User: What is the target?

Expert: It is a CCL2-like lectin domain-containing protein from the fungus Suillus, possibly just one domain of it.

Target sequence: MTQPFEPGTYVIVNRVPCPTNETLAITYNGPDQPLTVNIRTDSSRQRWIVQDYRHIDIENAKSLVPVDATDFQAVWDADLVQTAQKYNFVWIIQRTNSGYTIQDDIGTAFWGAVDAVDNAPLVVGSDTGDEKHRWSFERVL

User: The design is a 77-residue minibinder, starting from this sequence: PVLIFRIPSNDYRESGYRGRKAVLSFYRENGLKDKLIDIYIYATLENGIVTLSIYFFVEVSQELIDRLYDYLERKLN

A model of the two together, with the target as the first chain:
């Protein structure tokens, strides 16, 4: 039995800090805009509502909703993750020994902070096992 | 109901992405943006075929399904 990921509001941080050893968090940059990793602040732009998706029987399926625009969600677009007005797009959030992975529903497009620097784009690609493809979810509220 | 559309390909990331994008484009181009919440788009790869499955959570007309199928055929094959 897999342990369920608890719904809630989170700051999502990469396991790899930037070169100045500051934490990089997933950041909402406005409607229909690509996500980035940015140095973590107290900004609401770095807070995400993680909700279970239960319309289709897919284990560990979540939606990722920016707190600043609750009619939007994180979606896969080409090699990037951006926000779009909600439709039924899901991410799989899966525990590993070194944090969580975030990937599409059949595990081909993994979130990564390949350039682990402030304001670098969040890209999707194959999971290489690199810690740049590993995330921590820090619950808020 | 479900619409099944098959794309000859061994590249899930490319063909699955193109498939999802085509469905989204069809809905948006036809003034159905608000109806995207009523579908789920799923893609798999098996034996050199990427299979795009479009689940409709509400009743949809056969005319819509036929138009979507024809659109996908033009865009993906």
């Amino acid at each position: 039995m897999t342990q369920p990921f608890e719904p809630g509001t989170y700051v999502i941080v990469n396991r790899v800090p930037c070169p100045t050893n500051e934490t990089l968090a997933i950041t909402y940059n406005g409607p229909d805009q690509p996500l980035t990793v940015n140095i973590r602040t107290d900004s609401s732009r770095q807070r995400w509502i993680v909700q279970d998706y239960r319309h289709i029987d897919i284990e560990n399926a979540k939606s990722l909703v920016p707190v600043d625009a609750t009619d939007f969600q994180a979606v896969w677009d080409a090699d990037l993750v951006q926000t779009a007005q909600k439709y039924n797009f899901v991410w799989i959030i899966q525990r590993t020994n070194s944090g969580y992975t975030i990937q599409d529903d059949i595990g081909t497009a993994f979130w990564g902070a390949v350039d682990a620097v402030d304001n670098a784009p969040l890209v999707v690609g194959s999971d290489t096992g690199d810690e740049k493809h590993r995330w921590s979810f820090e619950r808020v509220l | 109901p479900v619409l099944i559309f098959r794309i000859p390909s061994n590249d899930y990331r490319e063909s699955g992405y193109r498939g999802r994008k085509a469905v989204l484009s069809f809905y948006r181009e036809n003034g159905l943006k608000d109806k995207l919440i009523d579908i789920y788009i799923y893609a798999t790869l098996e034996n050199g075929i990427v299979t795009l499955s479009i689940y409709f959570f509400v009743e949809v007309s056969q005319e819509l399904i036929d138009r979507l199928y024809d659109y996908l055929e033009r865009k993906l094959n």

Where does it sit?

Expert: It covers target strand residues including Trp76, Asp77 and Val124, and loops carrying His55, Ile56, Asp79, Tyr87, Asn88, Asp105 and Ile106. The site mixes acidic, aromatic and aliphatic side chains. All structures and binding effects here are computed predictions, not laboratory measurements.

User: Taking the start as the working design, what does Ile37Gln do in the binder's second helix?

Expert: Predicted binding is essentially unchanged. Either residue hydrogen-bonds to target Asn88 through its backbone, which probably explains why the side chain matters little. Ile37 stays.

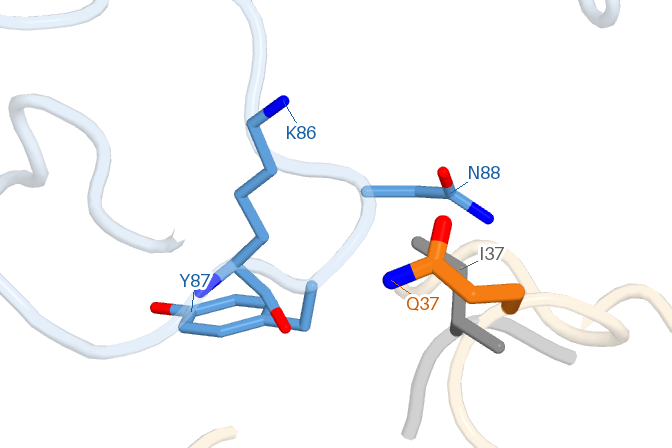
Ile37Gln near target Lys86, Tyr87 and Asn88, with the old side chain gray, the new one orange and target residues blue. The close-ups each come from a single predicted structure, whose polar contacts are dashed; the discussion ignores those that don't recur across predictions.

User: What about Arg20Glu, in the first helix?

Expert: It is predicted to weaken binding greatly. Arg20 forms a salt bridge with target Asp105, whereas the mutant has no reliable placement. Glutamate likely turns that attraction into repulsion, so Arg20 stays.

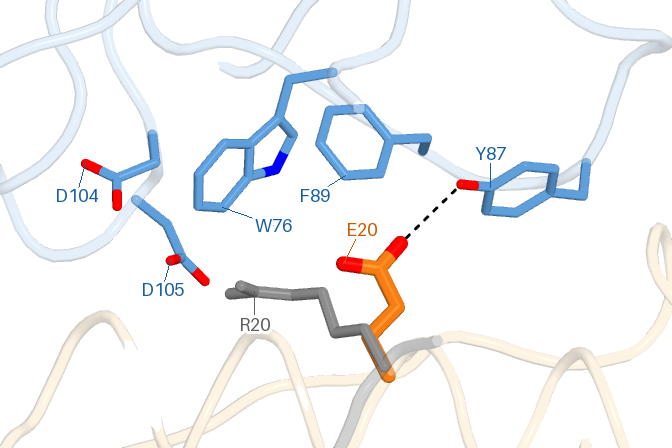
Arg20Glu with target Trp76, Tyr87, Phe89, Asp104 and Asp105.

User: And Leu24Asn with Lys33Gln?

Expert: Together they are predicted to weaken binding sharply, leaving the binder's position uncertain. Leu24, in the first helix, rests against target Tyr87, while Lys33, in the second, only grazes target Gln85. Losing the nonpolar contact may be the larger cost, but neither mutation is tested alone, and neither is kept.

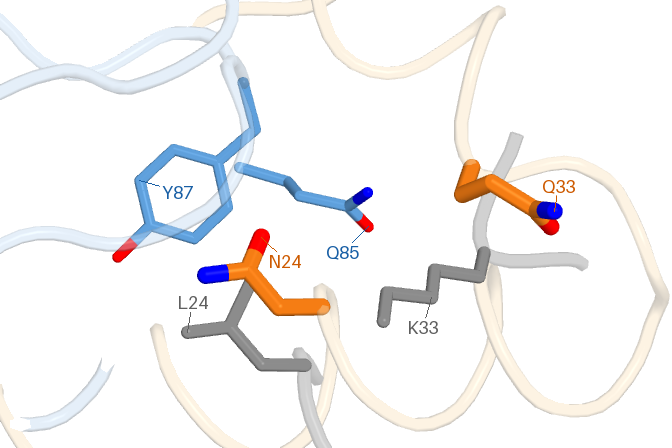
Leu24Asn and Lys33Gln with target Gln85 and Tyr87.

User: How do Tyr17Leu and Leu36Tyr fare?

Expert: Predicted binding is much weaker, with no dependable complex, so both are dropped. First-helix Tyr17 lies against target Asp77 and Ala78 and hydrogen-bonds to Asp77, which leucine's side chain cannot do. Second-helix Leu36 just brushes target Tyr87 and Asn88, where a ring might crowd. Either could be responsible.

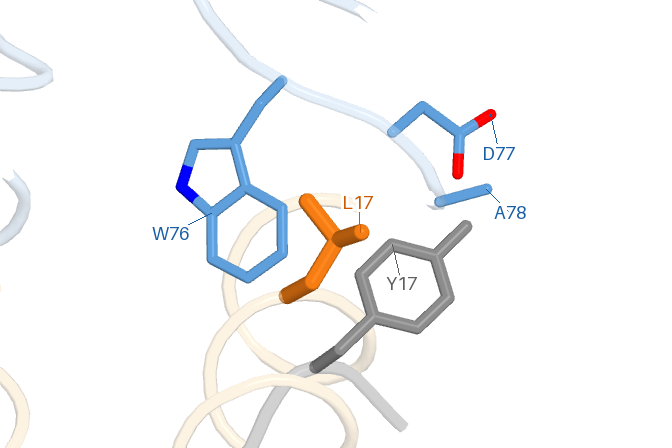
Tyr17Leu with target Trp76, Asp77 and Ala78.

User: What happens with Tyr12Leu, in the first helix?

Expert: This is predicted to strengthen binding, and becomes the working design. Tyrosine touches target Trp76, Ile106 and Thr108; leucine touches Ile106. Binder Arg13 loses its salt bridge to target Asp79, but binder Tyr17 gains contact with Trp76 and a hydrogen bond to the Ala78 backbone, and binder Arg20 bonds to the Trp76 backbone. The smaller side chain may let the helix settle better.

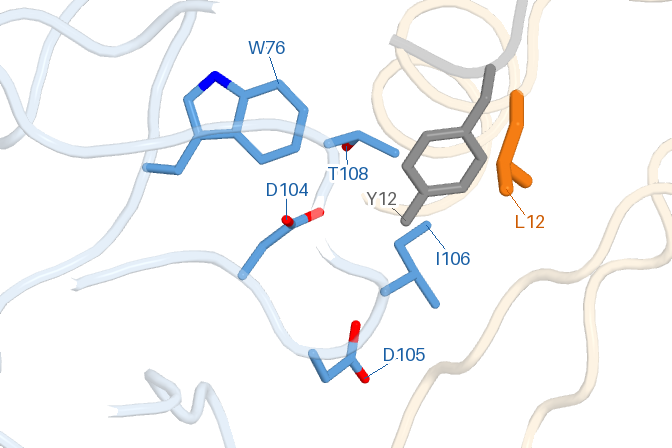
Tyr12Leu with target Trp76, Asp105, Ile106 and Thr108.

User: What about Gly16Glu with Leu64Phe?

Expert: The pair is predicted to strengthen binding greatly, and both join the working design. Gly16, in the first helix, has no steady target contact; glutamate reaches target Ile106, although it sits near the like charge of Asp104. Binder Arg13 regains Asp79 and meets Val124, and binder Arg20 meets Tyr87, while a few other contacts lapse.

Position 64, in the third helix, makes no steady target contact either way. Replacing glycine may steady the first helix, and phenylalanine may improve the binder's core, but their contributions cannot be separated.

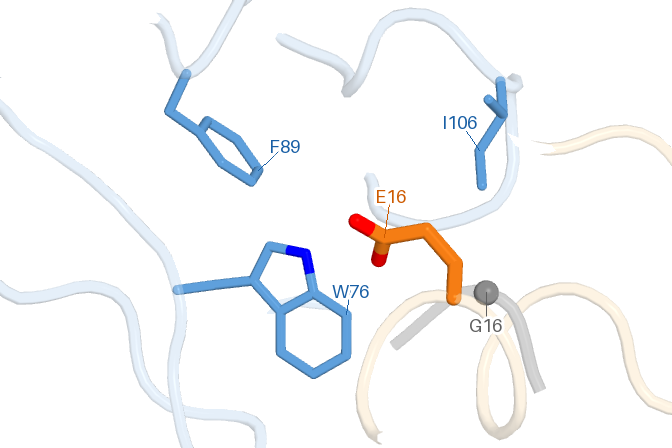
Gly16Glu with target Trp76, Phe89 and Ile106.

User: How about Leu12Lys with the loop mutation Phe57Leu?

Expert: They are predicted to weaken binding severely, and are discarded. In the working design, Leu12 lies against target Ile106 and Thr108, and Phe57 against target His55 and Ile56; the mutant has no trustworthy placement. A charge may suit the Ile106 surface poorly, though this pair alone cannot show that.

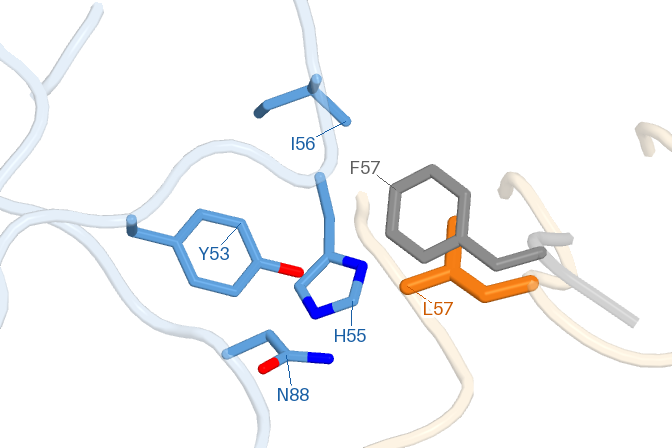
Phe57Leu with target Tyr53, His55, Ile56 and Asn88.

User: And Arg20Phe with Ile37Gly?

Expert: A large loss of binding is predicted, with no clear bound arrangement. Arg20 now hydrogen-bonds to target Tyr87 and the Trp76 backbone, and lies against Tyr87 and Phe89. Phenylalanine cannot supply those bonds, while glycine might loosen the backbone that meets target Asn88. Neither is kept.

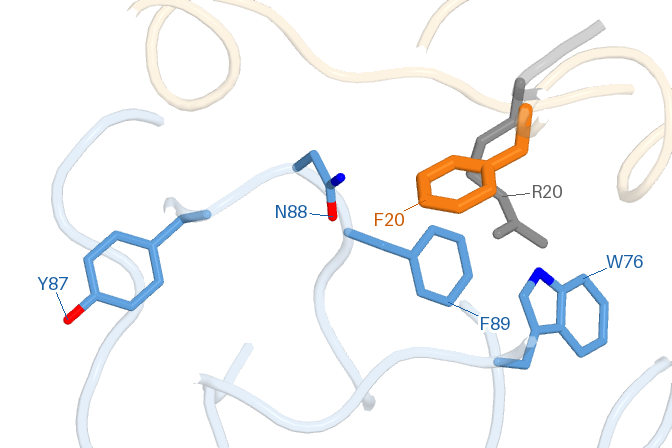
Arg20Phe with target Trp76, Tyr87, Asn88 and Phe89.

User: What does Glu16Ile do?

Expert: It is predicted to weaken binding greatly. Isoleucine keeps contact with target Ile106, adds Trp76 and removes the like charge near Asp104. However, binder Tyr17 and Arg20 lose their hydrogen bonds to the target backbone. A hydrophobic side chain here may shift its neighbors, so Glu16 stays.

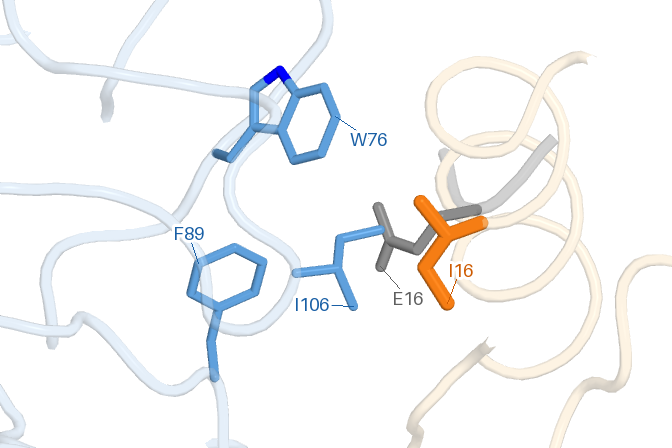
Glu16Ile with target Trp76, Phe89 and Ile106.

User: What about Arg13Met with Lys33Arg?

Expert: Predicted binding falls steeply, and both are dropped. In the first helix, methionine still touches target Trp76 and Thr108, but loses arginine's salt bridge to Asp79 and hydrogen bond to the Val124 backbone. Arg33 bonds to target Gln85, as lysine does, now at its backbone. Position 13 therefore seems the likelier cause.

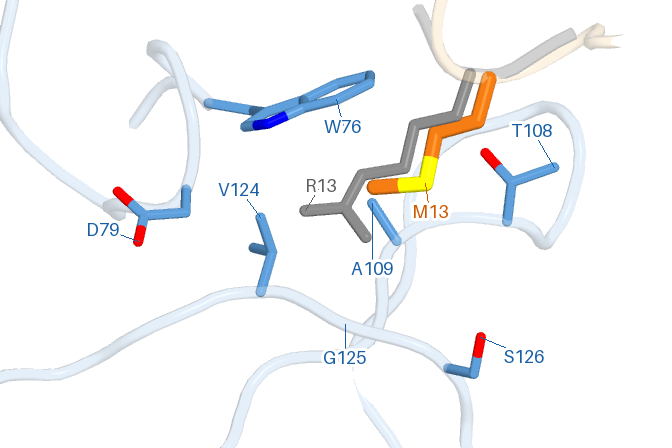
Arg13Met with target Trp76, Asp79, Thr108, Ala109 and Val124.

User: How do Ile39Asn and Tyr40Glu fare, in the second strand?

Expert: They are predicted to weaken binding drastically, leaving no credible complex. Ile39's backbone bonds to target Asn88, while Tyr40 lies against target Ile56 and Val90 and hydrogen-bonds to Asp105. Glutamate would remove the ring and bring acid near acid, though Asn39 may also contribute. Neither is kept.

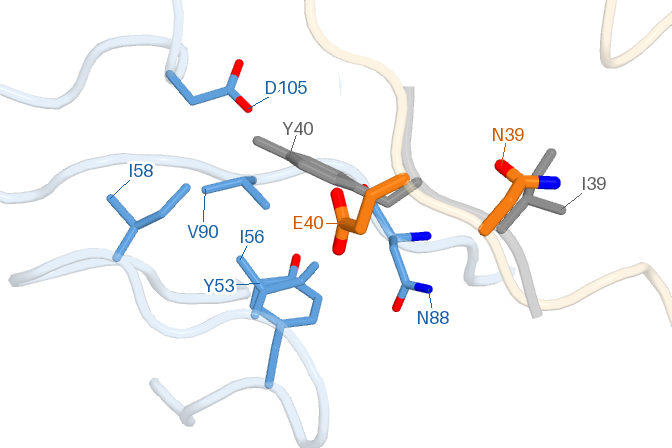
Ile39Asn and Tyr40Glu, laid onto the earlier design's pose, with target Ile56, Asn88, Val90 and Asp105.

User: And Ile37Thr with Phe57Leu?

Expert: Binding is predicted to stay about level, so the working design stands. Thr37 retains the backbone bond to target Asn88 and adds contact with Lys86. Leu57 keeps target His55 but loses Ile56. Since Phe57Leu is tolerated here, Leu12Lys probably explains the earlier pair's loss.

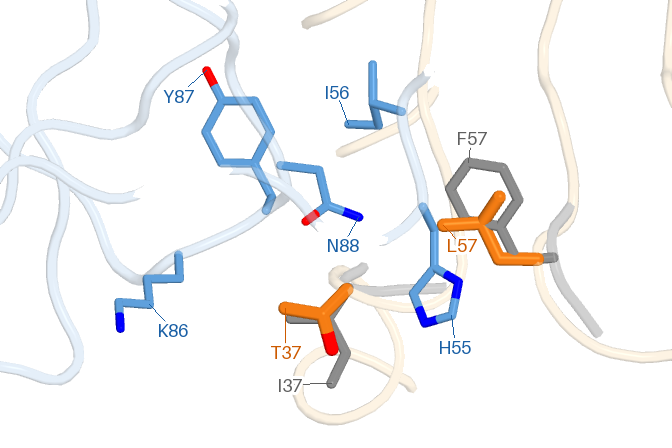
Ile37Thr and Phe57Leu with target His55, Ile56, Lys86 and Asn88.

User: What happens with Ile39Val and Tyr42Asp, both in the second strand?

Expert: Much weaker binding is predicted, with the placement unresolved. Valine could in principle keep Ile39's backbone bond to target Asn88. Tyr42 rests against target Asp105 and Ile106, where a short, acidic replacement looks the more disruptive change. Both are discarded.

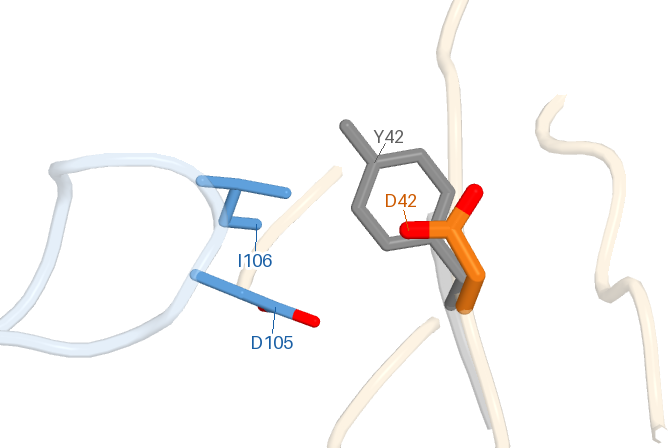
Tyr42Asp with target Asp105 and Ile106.

User: What about Arg13Met with Tyr17Pro?

Expert: This pair is predicted to weaken binding greatly, yields no reliable complex and is dropped. Methionine again cannot pair with target Asp79. Proline removes the ring that meets target Trp76 and Asp77, along with its hydrogen-bonding hydroxyl, and may also kink the helix.

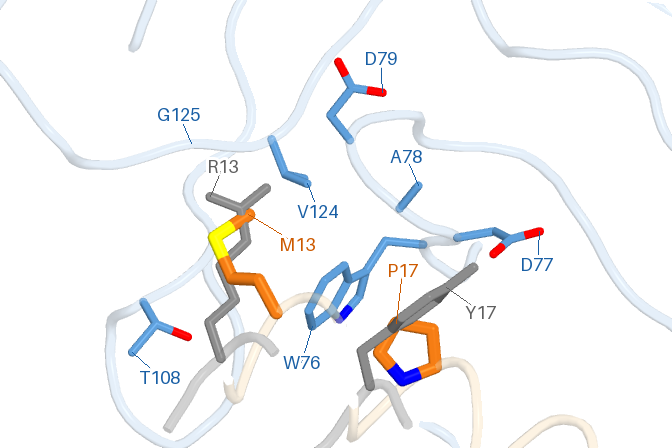
Arg13Met and Tyr17Pro with target Trp76, Asp77, Ala78, Asp79 and Val124.

User: And Glu16Phe?

Expert: It is predicted to weaken binding, though less than isoleucine does. Phenylalanine likewise adds target Trp76 to the Ile106 contact, and binder Tyr17 again loses its bond to the Ala78 backbone. Extra nonpolar contact apparently does not compensate, so Glu16 stays.

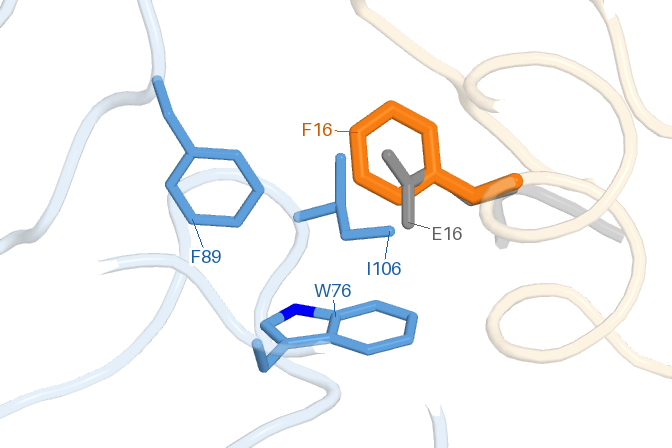
Glu16Phe with target Trp76, Phe89 and Ile106.

User: What does Leu36Gln do?

Expert: Predicted binding drops sharply, and the binder's position becomes uncertain. Leu36 only skims target Tyr87 and Asn88, so the contacts do not explain this. It may support the binder's own fold, and it stays.

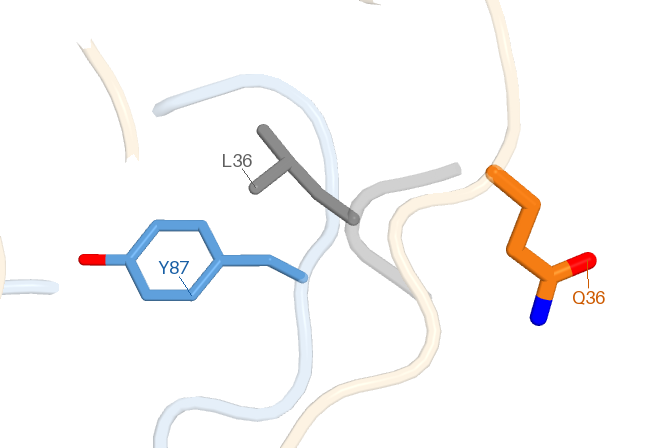
Leu36Gln, laid onto the earlier design's pose, with target Tyr87.

User: How about Arg13Trp?

Expert: It is predicted to weaken binding greatly, with no dependable placement. Like methionine, tryptophan lacks the charge to pair with target Asp79, and its rigid ring may fit poorly among Trp76, Thr108 and Val124. Arg13 stays.

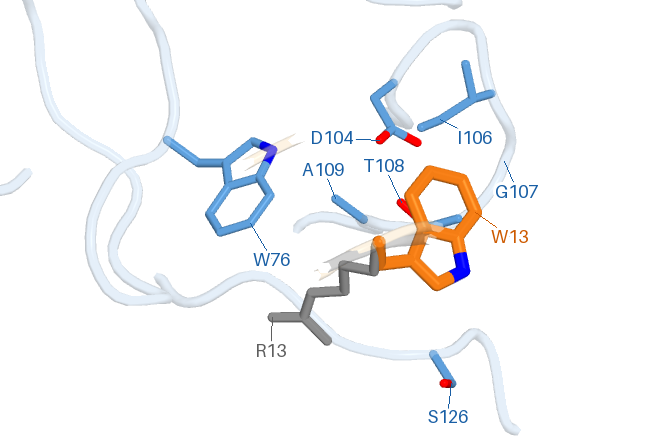
Arg13Trp, laid onto the earlier design's pose, with target Trp76, Ile106, Thr108 and Ala109.

User: Which design comes out best overall?

Expert: The one carrying Tyr12Leu, Gly16Glu and Leu64Phe. It is predicted to bind far more strongly than the start, and its interface is modelled with confidence.

Final sequence: PVLIFRIPSNDLRESEYRGRKAVLSFYRENGLKDKLIDIYIYATLENGIVTLSIYFFVEVSQEFIDRLYDYLERKLN

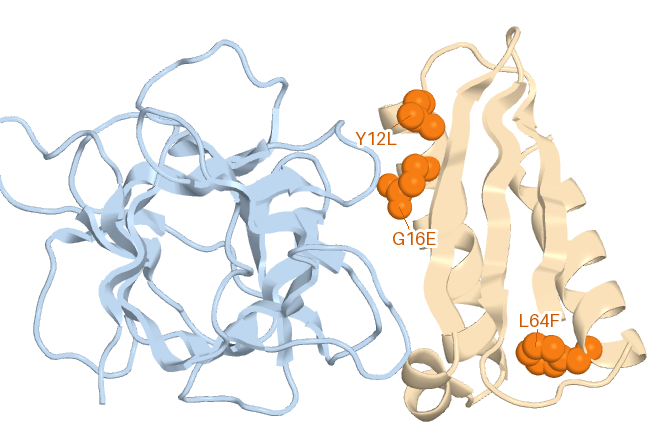
The final complex, with the target pale blue, the binder pale orange and side chains that differ from the start as orange spheres.

User: What does this target want from a binder?

Expert: The predictions favor a first helix that offers positive charges and hydrogen bonds: Arg13 for target Asp79 and the Val124 backbone, and Arg20 for target Tyr87 and the Trp76 backbone. Binder Lys21 also pairs with target Asp77, though it is never varied. Beside target Ile106, they prefer leucine to tyrosine at binder position 12, and glutamate to isoleucine or phenylalanine at 16.

They also favor keeping binder Tyr17 against target Trp76 and Asp77, Leu24 against Tyr87, and Tyr40 and Tyr42 around Asp105, although that evidence comes from paired mutations. Binder positions 37 and 39 reach target Asn88 through their backbones. Position 37 accepts glutamine or threonine, and 57 accepts leucine alongside Thr37.

The predictions argue against removing either interface arginine, placing acids at binder positions 20, 40 or 42, adding large hydrophobic side chains at 16, or making Leu36 polar.